Redesigning a minibinder against a DUF192 domain-containing protein

The starting design is a helical minibinder of 65 residues that has no well-defined resting place on its target, a DUF192 domain-containing protein from Alphaproteobacteria. The structures and effects described here come from a structural model and are plausible predictions that no experiment has checked.

Target: MVRYFIAALVACSAAASLTACTSGSQTDTQPSAKFVPLSIQTAAGEHKFTVEVARTPEEQERGLMFRTSLAGDRGMIFPYDPPRPASFWMKNTLIPLDMIFIRKDGTIARIADNTTPESLEPVQSGEPVAAVLELAGGRAAELGIAEGDTVSWTG

Starting design: QTKEERYRELMEFMKKSVASGTNVDFDILMEIYLLEKDMSPENQREFRRAFREYIKLMREKGLLQ

Structure prediction before any mutation:
Amino acid sequence: MVRYFIAALVACSAAASLTACTSGSQTDTQPSAKFVPLSIQTAAGEHKFTVEVARTPEEQERGLMFRTSLAGDRGMIFPYDPPRPASFWMKNTLIPLDMIFIRKDGTIARIADNTTPESLEPVQSGEPVAAVLELAGGRAAELGIAEGDTVSWTG
Amino acid sequence: QTKEERYRELMEFMKKSVASGTNVDFDILMEIYLLEKDMSPENQREFRRAFREYIKLMREKGLLQ
Repeated sequence: MVRYFIAALVACSAAASLTACTSGSQTDTQPSAKFVPLSIQTAAGEHKFTVEVARTPEEQERGLMFRTSLAGDRGMIFPYDPPRPASFWMKNTLIPLDMIFIRKDGTIARIADNTTPESLEPVQSGEPVAAVLELAGGRAAELGIAEGDTVSWTG
Repeated sequence: QTKEERYRELMEFMKKSVASGTNVDFDILMEIYLLEKDMSPENQREFRRAFREYIKLMREKGLLQ
């Protein structure tokens, strides 16, 4: 939601209906976070991650805001059902991220590499996507993850 | 306590934490954001500036990974 609403140049900037704040600490996780295994099949092989899932509007609004670190085998996935164009930004985001836009068939449509913390410039998927995956900035390049590679996760 | 009073209280806490070189808890930063997004453009600009100062300080102290 926040990443969706913060990209409000396209999406409605109406305030999320989030009425309660949750308690959290400086870690790779947030309270009530759900983690799933995720893999990316590349030309160089399979790479495995353990990612948080942001499903509700409130979770998507929060995203990775205010995090001070993100381990190289961690990330966050933002599922869309049904698929729709995504518009993401780095508002309130302290660390650089890779944004990976994933089609319904699991293939990567676009990668925005090493995005700039606090940038309000929206990053567009350019087509309908079924999910957006965020990894530590530079991680996709480090592992040779490219457009057309296949992402799979349980959910 | 009004939203304006809570926002001001948390902003003062954030600024003091920045001045003392201590981290601001995720919950505090998130609450400020949730309050300011519905406030005046002046409040929103105030938070933007304070947050940029926070990022600079955290980076200088090596606290961002």

Each candidate makes one substitution in the binder and is compared with the parent sequence, the best design up to that point.

What does Phe26→Pro do in the binder's second helix? This candidate scores far above the starting design. The binder now settles into a definite position, with Pro26 against the target's Phe66. Proline restricts the backbone and is often tolerated near the start of a helix, so it may help set the local shape, though there is no reliable earlier pose for comparison. Pro26 is carried forward.

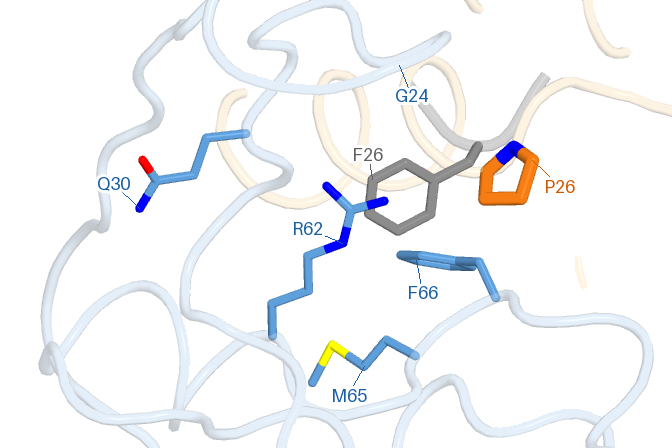
Phe26→Pro near the target's Arg62, Met65 and Phe66, with the old side chain in gray, the new one in orange and target residues in blue. The close-ups each come from a single predicted structure, whose polar contacts are dashed; the description keeps to bonds found in a majority of the models.

How does Tyr33→Leu fare, two turns along the same helix? It is expected to be a much weaker binder. Tyrosine lies against the target's Met65, Phe66 and Lys91, whereas leucine reaches only Phe66. Binder Lys37 also loses its salt bridge to target Glu61, and binder Phe47 leaves Phe66. A broad ring seems necessary to span this patch, and Tyr33 stays.

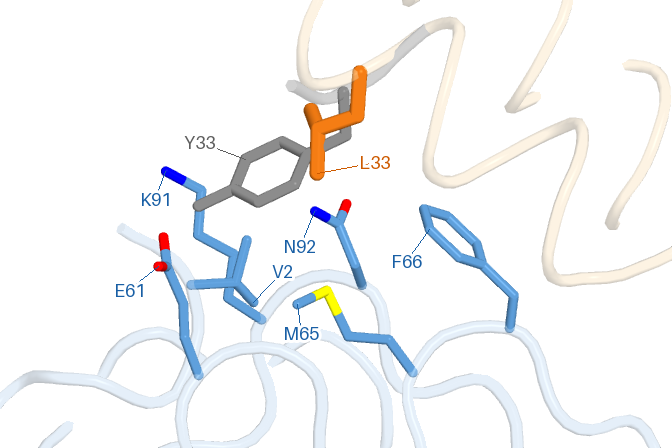
Tyr33→Leu, with the target's Glu61, Met65, Phe66 and Lys91.

What about Met30→Phe, between those two positions? The substitution is predicted to stabilize the complex. Phenylalanine keeps methionine's contacts with the target's Arg62, Met65 and Phe66 and adds Glu58, while binder Tyr33 gains a hydrogen bond to target Glu61. The ring probably suits a surface formed partly by the carbon stems of charged side chains. Phe30 joins the parent sequence.

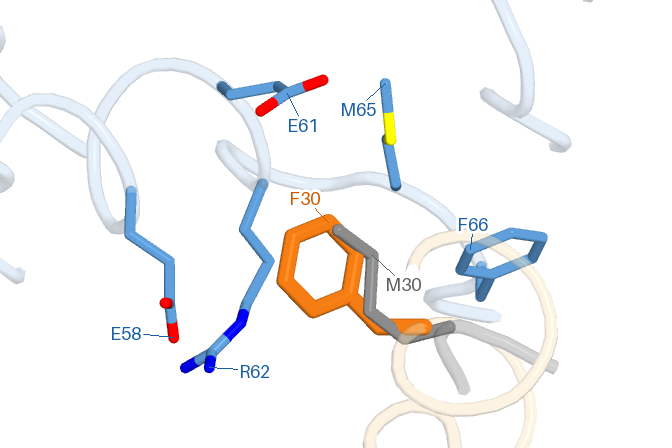
Met30→Phe, with the target's Glu58, Glu61, Arg62, Met65 and Phe66.

In the third helix, what follows from Phe47→Leu? The candidate is inferior by the score. Phe47 rests on the target's Phe66, but leucine finds no lasting contact, and binder Phe51 comes away from target Asn92. Leucine is hydrophobic too, so the missing property is probably reach or ring shape. Phe47 is retained.

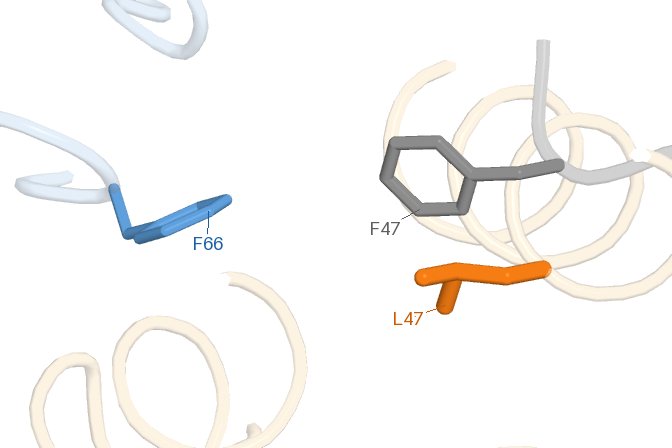
Phe47→Leu, with the target's Phe66.

And Phe51→Val, one turn further on? This one is superior by the score. Phenylalanine touches the target's Phe66, Asn92 and Leu94, and valine keeps only Phe66. However, the binder shifts, bringing its Tyr54 onto target Leu94 and letting its Gln65 form a hydrogen bond with the backbone of target Leu70. A smaller side chain may allow the rest of the binder to sit better. Val51 enters the parent sequence.

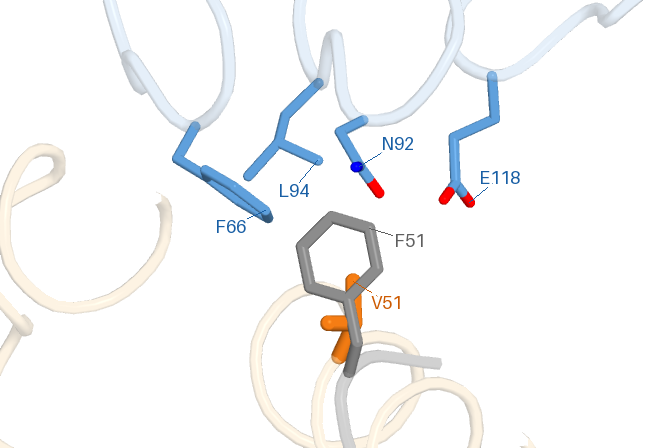
Phe51→Val, with the target's Phe66, Asn92, Leu94 and Glu118.

Back in the second helix, does Leu34→Ile matter? The score is essentially unchanged. Leucine only grazes the target's Glu58 and Glu61, and isoleucine grazes Glu61 alone. At the rim of the interface, moving a side chain's branch point apparently costs little. The parent sequence keeps Leu34.

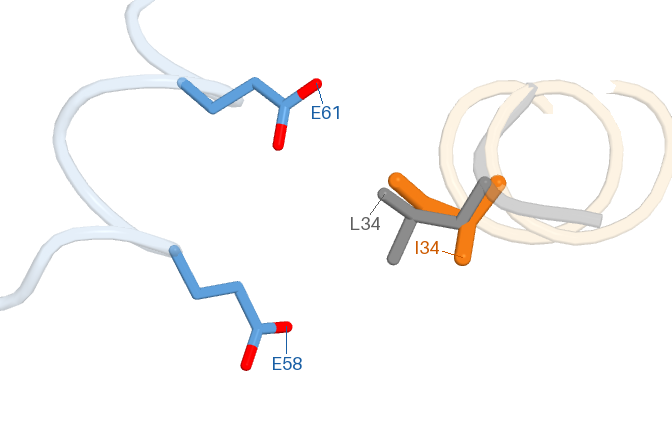
Leu34→Ile, with the target's Glu58 and Glu61.

What happens with the same exchange nearby, Leu29→Ile? The candidate scores about level with the parent sequence. Both side chains lie against the target's Phe66. The binder does move, and its Tyr54, Ile55 and Gln65 lose contacts with target Leu94, Glu118 and Thr68, respectively. The contacts do not explain why those losses go unpenalized. Leu29 remains.

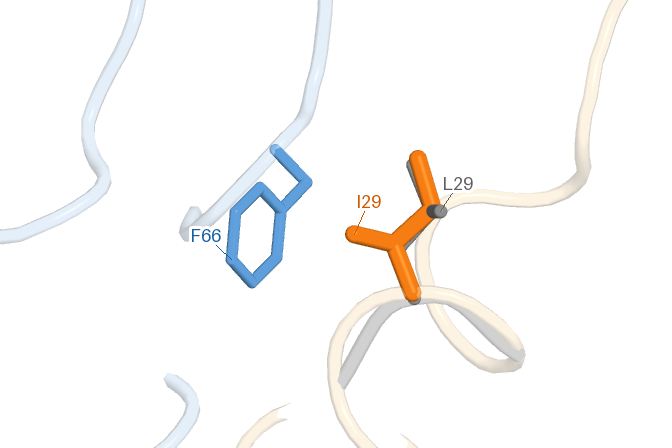
Leu29→Ile beside the target's Phe66, with the old binder laid onto the new pose.

Late in the third helix, what is the effect of Met58→Val? It is predicted to destabilize the complex. Valine still touches the target's Thr68, as methionine does, but binder Gln65 loses its hydrogen bond to the backbone of target Leu70. A short, branched residue with less preference for helices may support the binder's tail less well. Met58 stays.

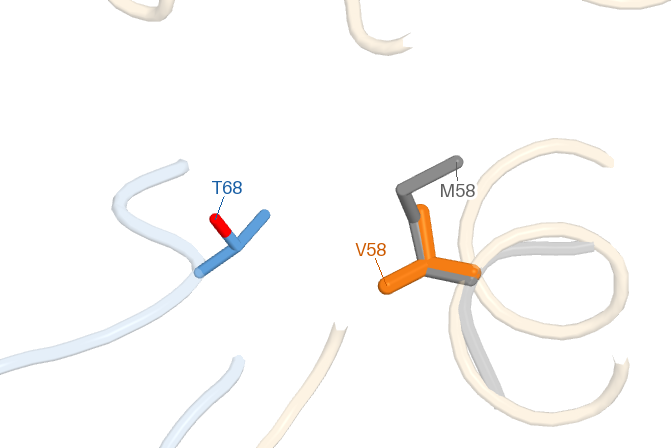
Met58→Val beside the target's Thr68, with the old binder laid onto the new pose.

What comes of Tyr33→Phe, which removes only a hydroxyl group? Predicted binding is about the same. The hydrogen bond to the target's Glu61 gives way to a packing contact, and the ring still covers target Met65, Phe66 and Lys91. Taken with the leucine result, this suggests that the ring matters more than the hydroxyl. Tyr33 is kept.

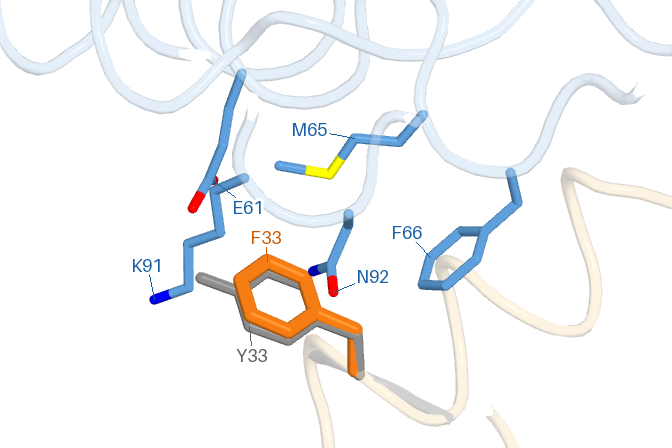
Tyr33→Phe among the target's Glu61, Met65, Phe66 and Lys91, with the old binder laid onto the new pose.

How does Asp27→Leu, early in the second helix, compare? It scores much the same as the parent sequence. Aspartate forms a salt bridge with the target's Arg62, while leucine simply leans on that arginine. Salt bridges near water often yield little net benefit, and nonpolar contact may be a fair trade. Asp27 remains in place.

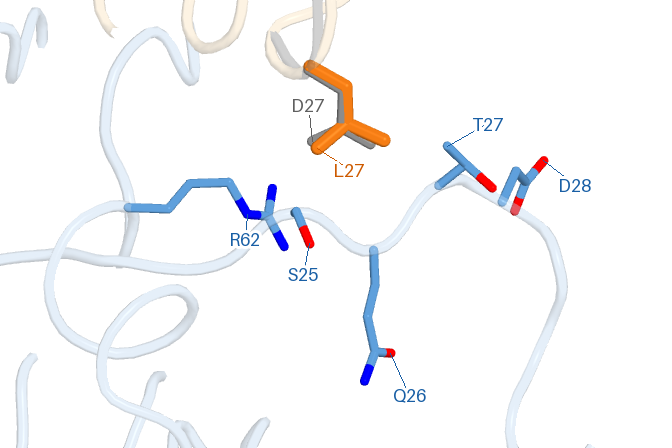
Asp27→Leu near the target's Arg62, with the old binder laid onto the new pose.

What does the third helix make of Tyr54→Arg? The candidate is markedly inferior by the score. Tyrosine packs against the target's Leu94, whereas arginine holds no stable contact. Binder Arg48 gains a hydrogen bond to target Asn92, but binder Ile55 leaves target Glu118, and binder Gln65 loses its hydrogen bond to target Leu70. A flexible, charged side chain is probably a poor partner for leucine. Tyr54 stays.

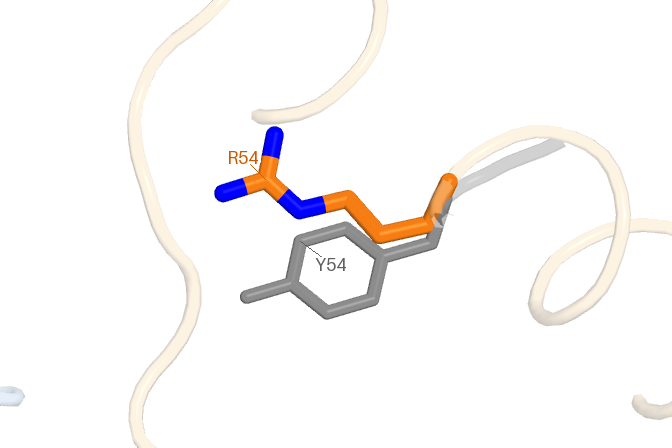
Tyr54→Arg with the old binder laid onto the new pose and no target residue close enough to be drawn.

Returning to the second helix, where does Phe30→Ala land? It is roughly even by the score. Alanine retains the target's Arg62 and Phe66 but gives up Glu58, Glu61 and Met65. Binder Asp27 loses its salt bridge, and binder Tyr33 loses both its hydrogen bond and its contact with target Phe66. Meanwhile, binder Leu34 settles onto target Glu58 and Glu61, which may compensate in part. The parent sequence keeps Phe30.

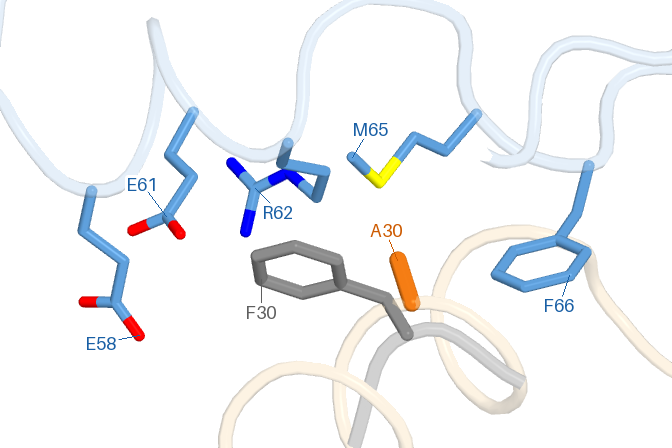
Phe30→Ala, with the target's Glu58, Glu61, Arg62, Met65 and Phe66.

Further along that helix, does Lys37→Arg change anything? The predicted stability of the complex hardly moves. Either residue forms a salt bridge with the target's Glu61, so the shared positive charge appears sufficient. Binder Tyr54 picks up a contact with target Thr68, without evident benefit. Lys37 is retained.

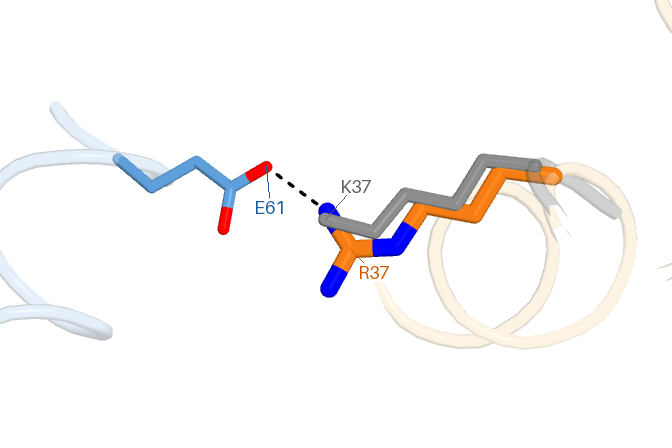
Lys37→Arg, with the target's Glu61.

How about Phe30→Leu, a side chain of intermediate size? It scores far below the parent sequence. Like alanine, leucine touches only the target's Arg62 and Phe66. Here, though, the binder shifts, and its Pro26 leaves target Arg67 as its Asp27 loses the salt bridge to Arg62. Since alanine is tolerated, lost bulk cannot be the whole explanation. Leucine's forked shape may fit awkwardly, and Phe30 stays.

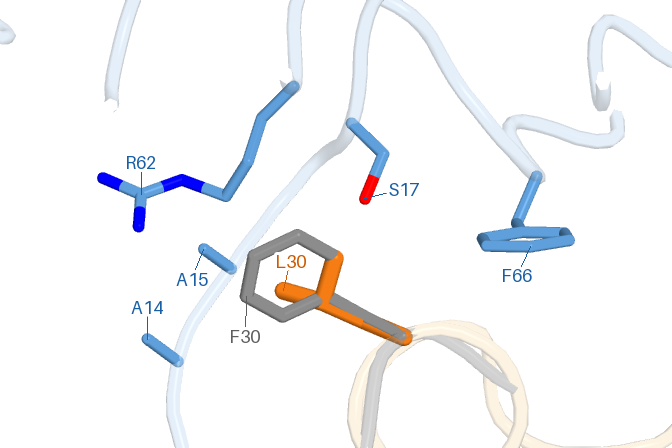
Phe30→Leu near the target's Arg62 and Phe66, with the old binder laid onto the new pose.

What does Phe47→Tyr, which adds a hydroxyl in the third helix, do? It is predicted to destabilize the complex greatly. Where phenylalanine packs against the target's Phe66, tyrosine only brushes it. Binder Pro26 and Tyr33 lose Phe66 as well, and Pro26 also loses target Arg67. With leucine failing too, this position seems to need a ring that is entirely nonpolar. Phe47 remains.

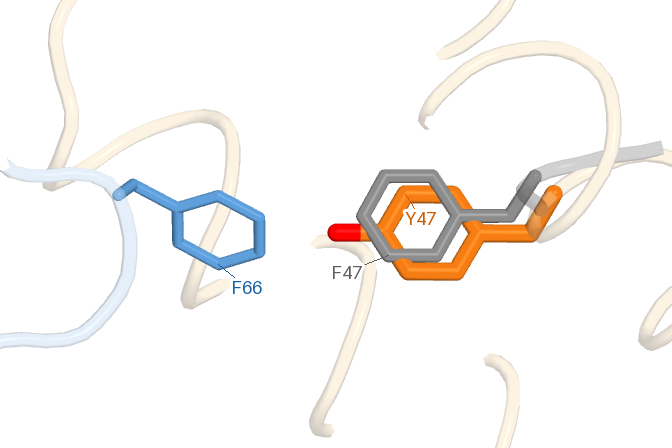
Phe47→Tyr, with the target's Phe66.

And what of Met58→Glu in the same helix? This candidate is expected to be a weaker binder. Glutamate preserves the contact with the target's Thr68, but the pose changes. Binder Tyr33 loses its hydrogen bond to target Glu61, binder Leu64 leaves target Leu94, and binder Gln65 loses its backbone hydrogen bond with Thr68. Both valine and glutamate disturb the tail, suggesting that methionine's combination of length and nonpolar character helps position it. Met58 is kept.

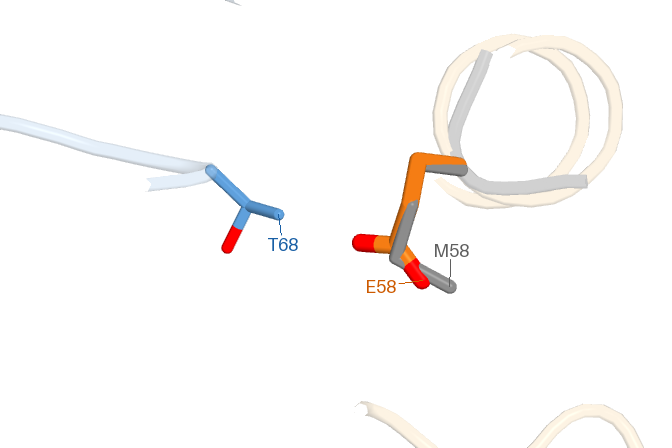
Met58→Glu beside the target's Thr68, with the old binder laid onto the new pose.

The best design overall carries Phe26→Pro, Met30→Phe and Phe51→Val. It scores far above the starting design, and its interface is predicted with confidence.

Final design: QTKEERYRELMEFMKKSVASGTNVDPDILFEIYLLEKDMSPENQREFRRAVREYIKLMREKGLLQ

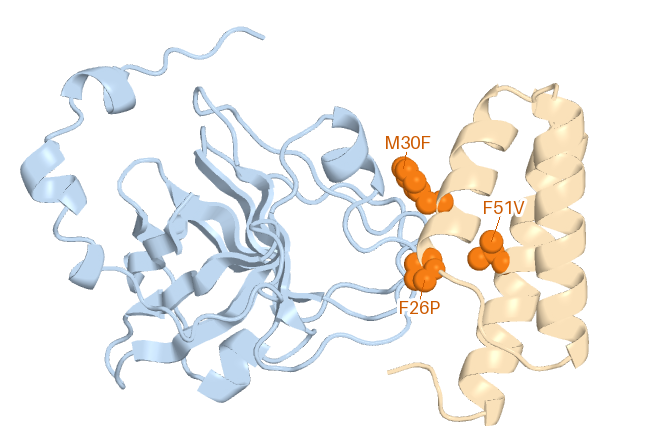
The whole final complex, with the target in pale blue, the binder in pale orange and the side chains that differ from the start as orange spheres.

What, then, does this target want? The predictions favor a nonpolar cradle around its Phe66, built from binder positions 26, 29, 30, 33, 47 and 51. They favor proline at 26, leucine or isoleucine at 29, phenylalanine or alanine at 30, tyrosine or phenylalanine at 33, phenylalanine at 47 and a compact valine at 51. Beside this cradle, binder Tyr54 covers target Leu94, and binder Met58 meets target Thr68 and appears to support the tail's hydrogen bonds.

The rim is more forgiving in the model: either lysine or arginine at binder position 37 pairs with target Glu61, position 27 accepts aspartate or leucine, and position 34 accepts leucine or isoleucine. The predictions argue against leucine at binder positions 30, 33 or 47, tyrosine at 47, arginine at 54, and valine or glutamate at 58.